Client: One isoleucine stands out at this site: it sits on a loop of the target, and several of the binder's side chains crowd around it. The target is the molybdenum cofactor carrier protein from Verrucomicrobiales, and the binder is a nanobody. These are the two sequences.
Target: MKRLKVVGVMGCGHQGHEEFSLPLGRMLARLEVHLLTGGGSGVMQSVSEGFHSVAERPGLVLGILPGSHGNGSPVPPEGYPNKYVELVIRTHLPDRGEDGVSILSRNAINITTSDAVIILPGGSGTASEAKLAREFDKPVIGFGGGGSLLNINQAESLAEVEQFLRAAL
Starting nanobody: QVQLQESGGGLVQAGGSLRLSCAASGYTVSTLPHGWYRQAPGKEREFVAAIFRKGSTGYADSVKGRFTISRDNAKNTVYLQMNSLKPEDTAVYYCAAVSYGPGFEYYWGQGTQVTVSS

This is the structural model for those sequences.
């Protein structure tokens, strides 16, 4: 058995941007990759839904979840994991969203685990993951305008995302 | 071995400024990301600011525009410039670093008290 590559997908935590995330998830599911997200709602859920909807797929939906505040609890916050996460990784790291650049955020683990990173539209939490991808020299591309304000190269189509992945993985 | 020591805390009136220092030893400050965190009595520790190895920074919304994280490689020190201080900024401030070596290792300073009087 060979280790599959891991594709991290980052984006808005409360809007799914399904016009991008669902087809992206379906395309990734046909590749020999695992899908990795932070395990929450929004883009994390809709890209996982797209991936999960493909019946015969080599990879899994992975979620690396935040912990809760207080005493370093590894219990995930409400809403984590979304229902499409197949393999859950718990952390004790409670900072998330706007605090996603914190060294107490699981976002560094998500990014360091990813072999390539795709940025969909999102807010300050998504911007933090784009900054971390650069910090760790991970291949990174925007889709649907994700990360455009951070001078991240943009894919104009799923075909361009797939081409990026073939070069990066 | 990585060690961090904070200094520069104290009592200041609202609207004033302080600069906190985090002197690093056992490593070169530019090789690790750093953050500032704070904890007020009875509250959870909260994120304040971060600086990454390549110089990118990030801030909590509550301090954005008032606080600036920076580093001086010649002095091997990370700074937090705190302007327009409010009583709500009263807390113990901690400097932290993370090493991404054979695992994620987190290093913390002892903390420095900042008290903002109205």
């Amino acid at each position: 058995m060979k280790r599959l590559k891991v594709v991290g997908v980052m984006g808005c935590g409360h809007q799914g941007h399904e016009e991008f995330s669902l087809p992206l998830g379906r395309m990734l599911a046909r590749l020999e990759v695992h899908l990795l997200t932070g395990g929450g709602s929004g883009v994390m859920q809709s890209v996982s839904e797209g991936f999960h909807s493909v019946a015969e797929r080599p990879g899994l939906v992975l979620g690396i979840l935040p912990g809760s505040h207080g005493n370093g609890s590894p219990v995930p916050p409400e809403g984590y994991p979304n229902k499409y996460v197949e393999l859950v990784i718990r952390t004790h790291l409670p900072d998330r969203g706007e605090d996603g650049v914190s060294i107490l955020s699981r976002n560094a683990i998500n990014i360091t685990t990813s072999d390539a990173v795709i940025i969909l539209p999102g807010g300050s939490g998504t911007a933090s993951e784009a900054k971390l991808a650069r910090e760790f020299d991970k291949p990174v591309i925007g889709f649907g305008g994700g990360g455009s304000l951070l001078n991240i190269n943009q894919a104009e189509s799923l075909a361009e995302v797939e081409q990026f992945l073939r070069a990066a993985l | 071995q990585v060690q961090l020591q904070e200094s520069g805390g104290g009592l200041v009136q609202a609207g004033g400024s302080l600069r906190l220092s985090c002197a690093a030893s056992g490593y070169t400050v530019s090789t690790l990301p750093h953050g500032w965190y704070r904890q007020a009595p009875g509250k959870e520790r909260e994120f304040v600011a971060a600086i990454f190895r390549k110089g990118s920074t990030g801030y909590a919304d509550s301090v954005k525009g008032r606080f600036t994280i920076s580093r001086d490689n010649a002095k091997n020190t990370v700074y937090l410039q705190m302007n327009s201080l409010k009583p709500e900024d009263t807390a113990v401030y901690y400097c932290a670093a993370v090493s991404y070596g054979p695992g994620f290792e987190y290093y913390w300073g002892q903390g420095t008290q900042v008290t903002v009087s109205s």
How should I read what you tell me about them?

Consultant: As calculation throughout: the structures and the binding outcomes are all computed, and none has been measured. Whether any of these designs really binds is unknown. Residue numbers simply count along each chain as shown, so they won't match the usual antibody schemes.

The isoleucine is I103 of the target. In the starting model, the binder's Y37, V98 and Y106 all touch it. To one side, F52 in CDR2 lies against the target's V101, L132 and E135. To the other, Y100 and F104 in CDR3 reach the target's helix residues F136 and I109. Nearby, K54 forms a salt bridge with the target's D137. The starting nanobody is the first parent sequence, and a variant replaces it only if it is predicted to bind better.

Client: Start with A50 in CDR2, which touches the target's V101. Is it correct to say that the A50Y variant outperforms the parent sequence in binding the target?

Consultant: Incorrect; it is predicted to underperform by a wide margin. The alanine makes one small contact, with V101. With tyrosine there, the model no longer settles on a trustworthy placement, so no new contact can be read from it. The likely reason is size: tyrosine is far bulkier than alanine, and there may be no room for it. The parent sequence keeps A50.

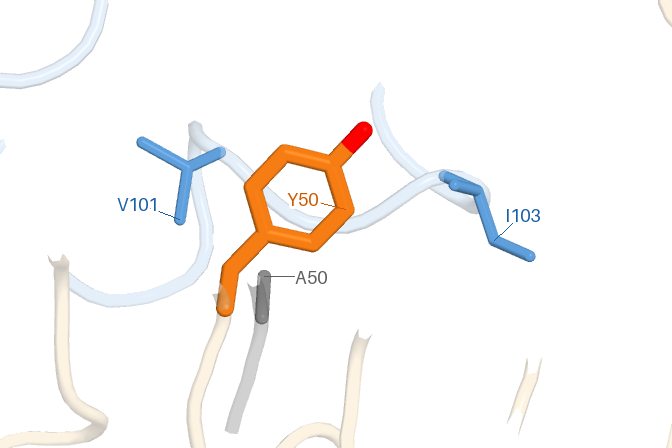
Close-up of A50Y, with the old side chain in gray, the new one in orange, and the target's V101 and I103 in blue. Only one of the repeated predictions is pictured each time, with dashes for its possible hydrogen bonds; only those that persist from model to model count as bonds in the text.

Client: Now F52, also in CDR2. How would you describe the impact of F52Y on binding?

Consultant: Positive, most likely, and the predicted gain is large. Y52 still touches the target's V101, L132 and E135, and now meets I103 and F136 too. Its side chain also hydrogen-bonds to the backbone of V101. Around it, K54 comes to rest against E135, S56 hydrogen-bonds to E135, and Y106 reaches L93. A few contacts go, including a hydrogen bond from R53 to the backbone of E135. My inference is that the added hydroxyl matters, since it lets an aromatic ring make a polar contact as well. F52Y is carried forward, so the parent sequence now has Y52.

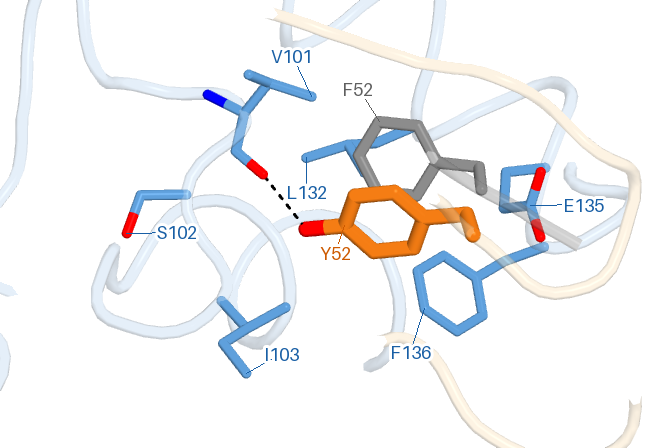
Close-up of F52Y beside the target's V101, S102, I103, L132, E135 and F136.

Client: Y106 in CDR3 now touches the target's L93, I103 and L104, and hydrogen-bonds to the backbone of I103. Rate Y106D as a modification to the new parent's binding.

Consultant: Harmful, most likely, and severely so. The model with D106 gives no placement worth trusting, so none of the tyrosine's contacts can be counted as kept. Aspartate is much shorter than tyrosine and has no ring, so it probably can't span the same ground. Y106 stays.

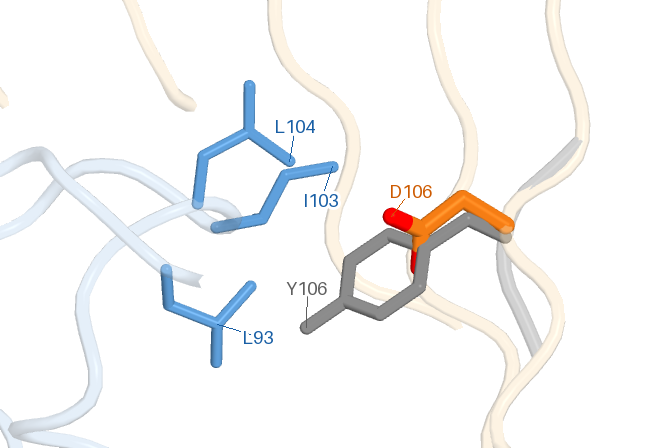
Close-up of Y106D, laid onto the earlier design's pose, with the target's L93, I103 and L104.

Client: Next, two CDR3 replacements made together, Y100F and Y106H. Is it correct to say that this variant outperforms the parent sequence?

Consultant: Incorrect; it is predicted to underperform. F100 keeps the old contact with the target's F136 and adds A108. H106 keeps the hydrogen bond to the backbone of I103 and still touches I103 and L104, but loses L93, which F104 picks up instead. T57 in CDR2 loses its backbone hydrogen bond to K131. Most contacts survive, so they don't clearly explain the drop, and the pair can't show which replacement is responsible. Neither is carried forward.

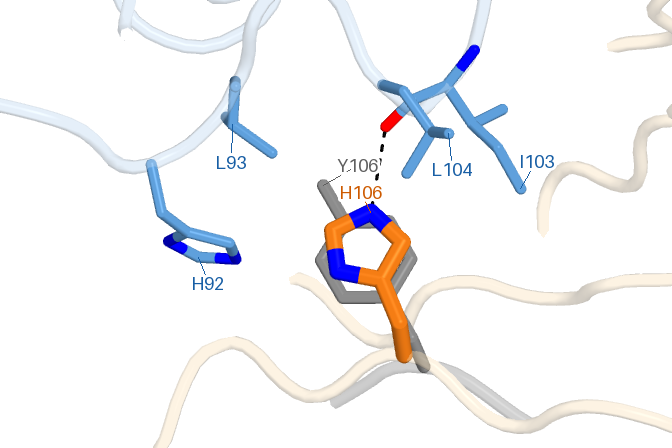
Close-up of Y106H beside the target's H92, L93, I103 and L104.

Client: Another CDR3 pair: F104W with Y106I. F104 touches the target's I109. How would you describe the impact on binding?

Consultant: Negative, most likely, by a large margin. Neither new side chain has a dependable position in the model. Isoleucine is greasy enough for the target's L93, I103 and L104, but it can't make the hydrogen bond that Y106 makes to the backbone of I103. That loss may contribute, though this pair alone can't separate it from the effect of the larger ring at 104. Both positions stay as they were.

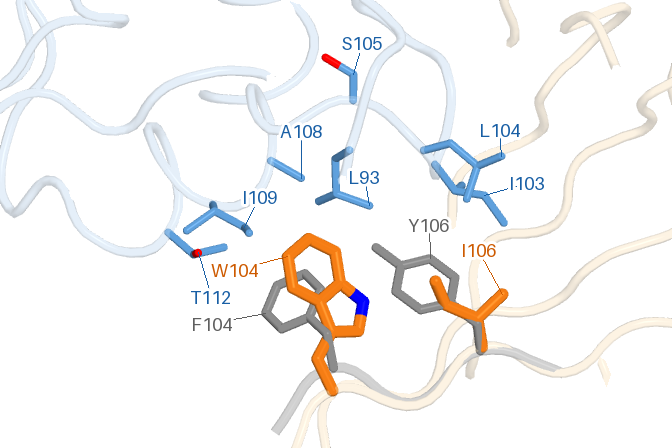
Close-up of Y106I and F104W, laid onto the earlier design's pose, with the target's L93, I103, L104, S105, A108, I109 and T112.

Client: Then take position 106 alone. Rate Y106M as a modification to the binder's binding.

Consultant: Harmful, most likely, and again strongly. This time the new side chain can be followed: M106 still touches the target's I103 and L104, but loses L93 and the hydrogen bond to the backbone of I103. Methionine is flexible and nonpolar, so it can fill space here without replacing the polar contact. That is the probable weakness, and Y106 remains in the parent sequence.

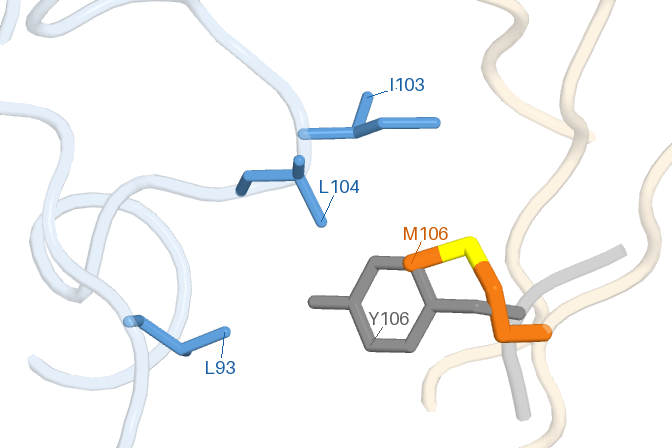
Close-up of Y106M beside the target's L93, I103 and L104.

Client: G35 in CDR1 lies near I103 with hardly any contact. Is it correct to say that the G35E variant outperforms the parent sequence?

Consultant: Incorrect; it is predicted to underperform badly. The glycine contributes almost nothing directly, yet with glutamate in its place the modelled complex loses its reliable placement. Glutamate brings both bulk and a negative charge close to the greasy I103, and either could be the trouble. The parent sequence keeps G35.

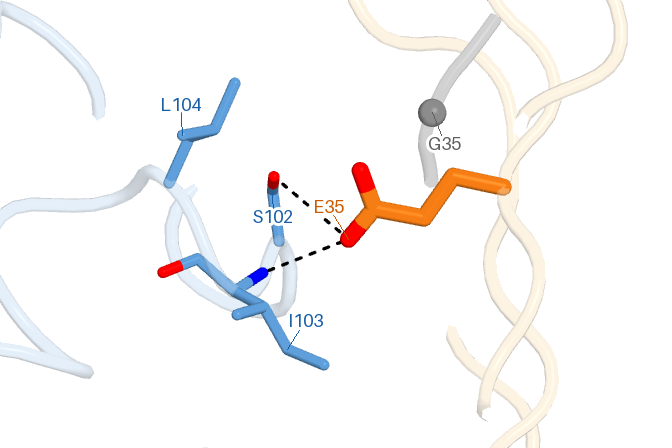
Close-up of G35E beside the target's S102, I103 and L104.

Client: Back to Y100 in CDR3, which lies against the target's F136. How would you describe the impact of Y100S, made alone?

Consultant: Negative, most likely. S100 has no lasting contact with the target, so the touch on F136 is gone. Serine is small and has no ring, which probably leaves that aromatic neighbor uncovered. Y100 is retained.

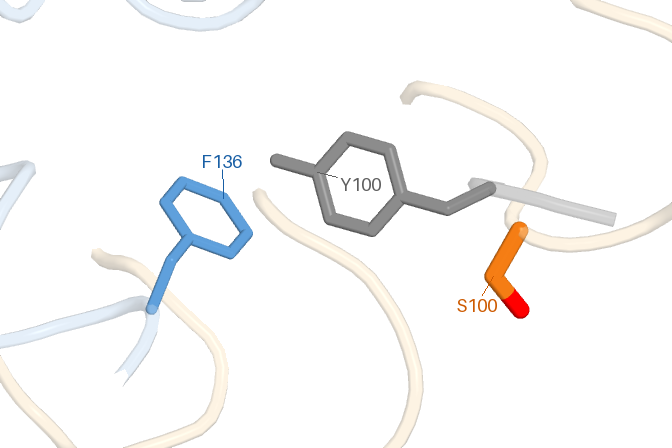
Close-up of Y100S beside the target's F136.

Client: Now a pair across two loops: H34R in CDR1 and F104W in CDR3. H34 only grazes I103. Rate the pair as a modification to the binder's binding.

Consultant: Neutral, most likely. R34 finds no lasting contact with the target. W104 keeps I109 and adds A108, as a larger ring plausibly would, while Y106 loses its touch on I103. The gain and loss may offset each other, but two small effects could also be canceling out. The result does suggest that tryptophan at 104 can be tolerated, at least alongside R34. With no predicted advantage, neither replacement is adopted.

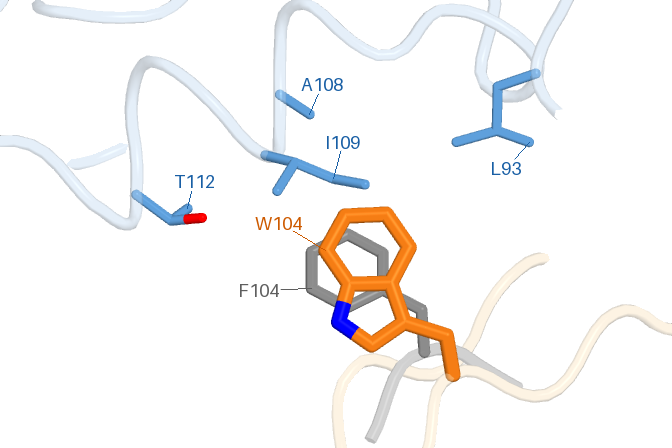
Close-up of F104W beside the target's L93, A108, I109 and T112.

Client: G58, in CDR2, is just within reach of the target's V101. Is it correct to say that the G58Y variant outperforms the parent sequence?

Consultant: Incorrect; it is predicted to underperform. Y58 does gain contacts, touching both V101 and K131. Elsewhere, T57 loses its backbone hydrogen bond to K131, and Y106 loses its touch on I103. A likely reading is that the bulky side chain earns its own contacts by disturbing its neighbors'. G58 stays.

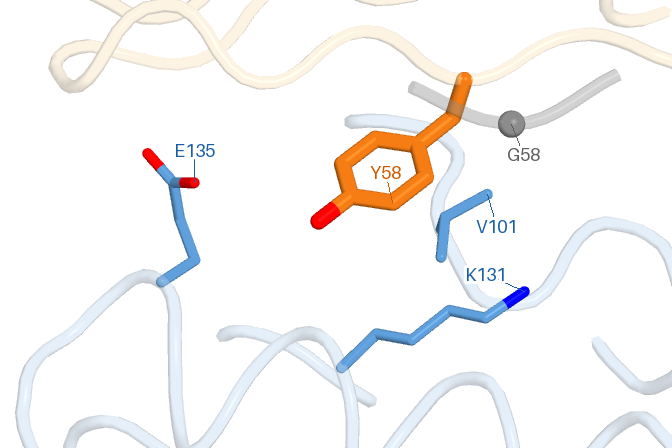
Close-up of G58Y beside the target's V101, K131 and E135.

Client: V98 in CDR3 touches I103. How would you describe the impact of V98T on binding?

Consultant: Negative, most likely, and by a wide margin. The model gives no reliable position for T98. Threonine is close to valine in size but more polar, so the likelier problem is a hydroxyl facing the greasy I103. Valine remains in the parent sequence.

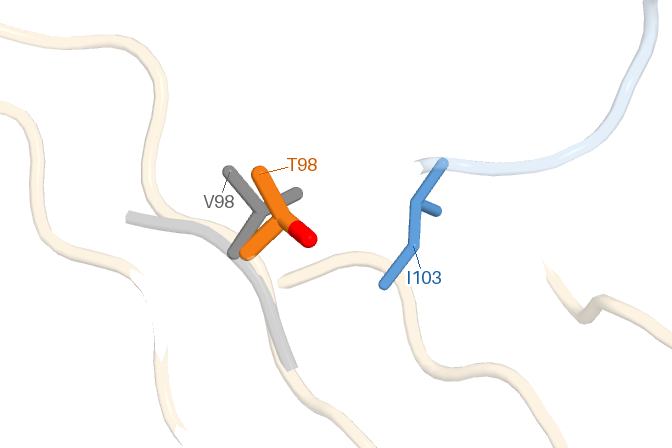
Close-up of V98T, laid onto the earlier design's pose, with the target's I103.

Client: Two more together: H34N in CDR1 and G103P in CDR3. The binder's G103 has no lasting contact with the target. Rate the pair.

Consultant: Harmful, most likely, and strongly so. Neither position changes its own contacts: N34 still only grazes the target's I103, and P103 touches nothing for long. The losses are elsewhere. Y106 gives up both its hydrogen bond to the backbone of I103 and its touch on that residue, and T57 loses its backbone bond to K131. R53 gains a hydrogen bond to the backbone of E135. Proline stiffens a loop, which might displace Y106, but the two replacements weren't separated. Neither is kept.

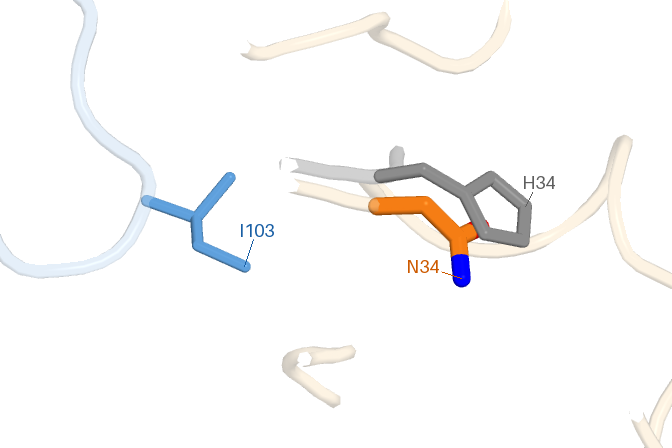
Close-up of H34N beside the target's I103.

Client: G58 again, with a smaller side chain than tyrosine. Is it correct to say that the G58V variant outperforms the parent sequence?

Consultant: Incorrect; it is predicted to underperform by a wide margin. V58 has no dependable placement, so its contacts can't be read. Like tyrosine, valine adds bulk where glycine has none, and crowding is again the plausible cause. G58 is unchanged.

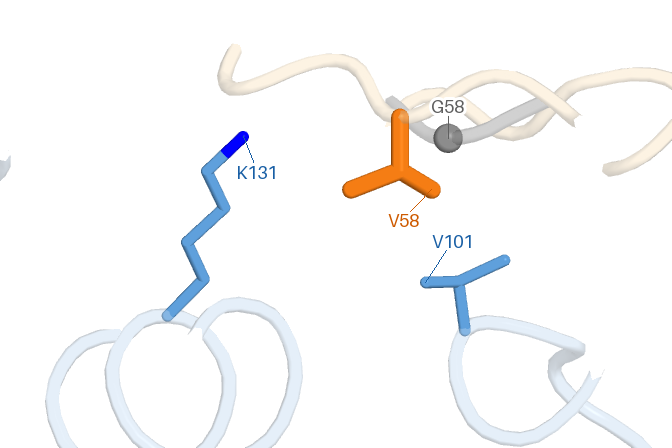
Close-up of G58V beside the target's V101 and K131.

Client: Y52 came in with F52Y. How would you describe the impact of Y52A?

Consultant: Negative, most likely, and severely. Y52 touches the target's V101, I103, L132, E135 and F136, and hydrogen-bonds to the backbone of V101. With alanine, the model has no trustworthy placement. A single methyl group can't replace the ring or the hydroxyl, which probably accounts for the loss. Y52 stays.

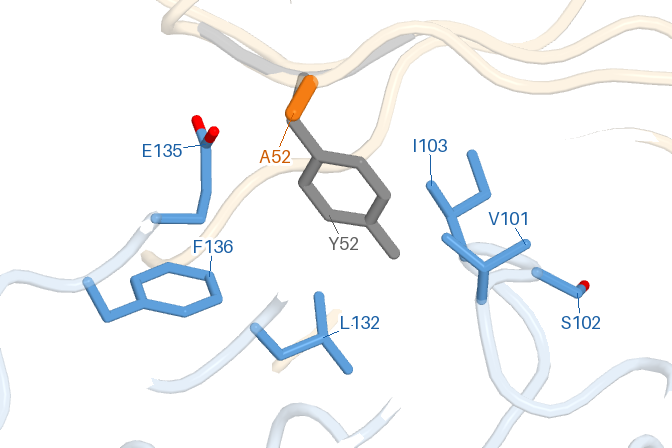
Close-up of Y52A, laid onto the earlier design's pose, with the target's V101, S102, I103, L132, E135 and F136.

Client: One more CDR3 pair: F104Y with Y106E. Rate it against the parent sequence with Y52.

Consultant: Beneficial, most likely, by a clear margin. Y104 leaves I109 and settles against the target's H92. E106 hydrogen-bonds to H92 and still touches L104, giving up L93 and I103. Y100 now hydrogen-bonds to the backbone of I103 and touches I109, while P33 in CDR1 touches I103, so those contacts pass to other residues. Glutamate is longer than aspartate and suits a polar histidine, which may help explain why this acid fares better than D106. Y104 may matter too, and the pair can't divide the credit. Both replacements are carried forward.

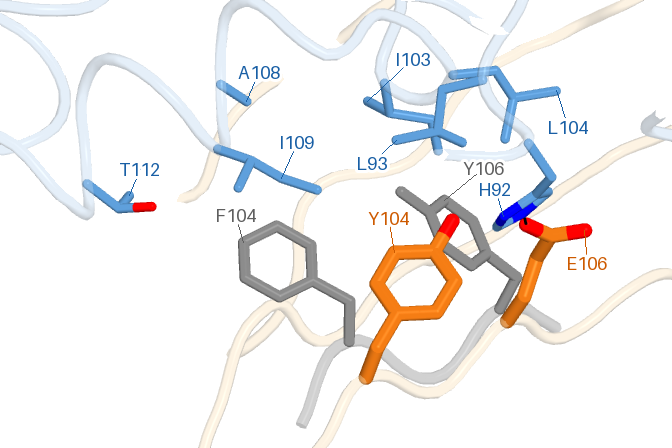
Close-up of Y106E and F104Y beside the target's H92, L93, I103, L104, A108, I109 and T112.

Client: Where does that leave the design?

Consultant: That variant is the overall best. It differs from the starting nanobody by F52Y, F104Y and Y106E, and is predicted to bind far better, with a confidently modelled interface.
Best design: QVQLQESGGGLVQAGGSLRLSCAASGYTVSTLPHGWYRQAPGKEREFVAAIYRKGSTGYADSVKGRFTISRDNAKNTVYLQMNSLKPEDTAVYYCAAVSYGPGYEEYWGQGTQVTVSS

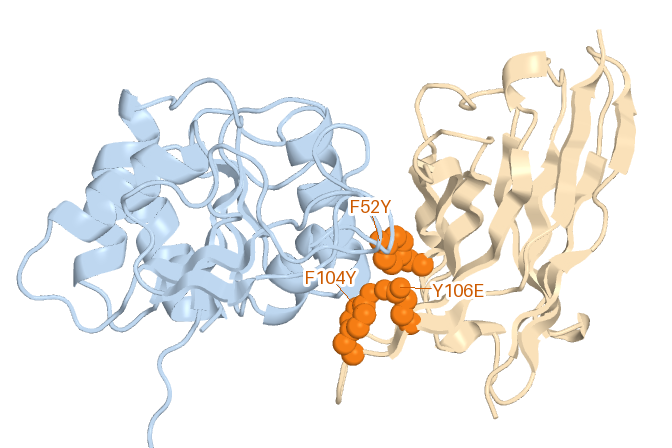
The whole final complex, with the target in pale blue, the binder in pale orange, and the side chains that differ from the start as orange spheres.

Client: So what does this target want from a binder?

Consultant: The predictions favor a ring with a hydroxyl at 52. Tyrosine beats phenylalanine there, and alanine fails, which fits a site mixing greasy residues with open backbone.

At 100, tyrosine is also favored. Serine is worse, and phenylalanine came out worse in a pair that leaves its own effect uncertain.

Position 106 needs reach plus a polar group. Tyrosine serves, and glutamate does better when Y104 accompanies it. Methionine and aspartate are predicted to fail, while isoleucine and histidine did poorly only in pairs. Position 104 takes an aromatic: tyrosine appears in the best pair, and tryptophan in a neutral one.

Near I103, keep V98 nonpolar. Keep 50, 58 and 35 small, because every larger side chain tried there is expected to weaken binding. Be wary of G103P, though its effect was never isolated from H34N.

Some contacts remain untested: Y37 and F47 against the 99–104 loop, K54 with D137, and S56 with E135. Keeping them is the cautious choice. The binder's D61 also sits near the target's E98, a pairing of like charges that no variant has examined.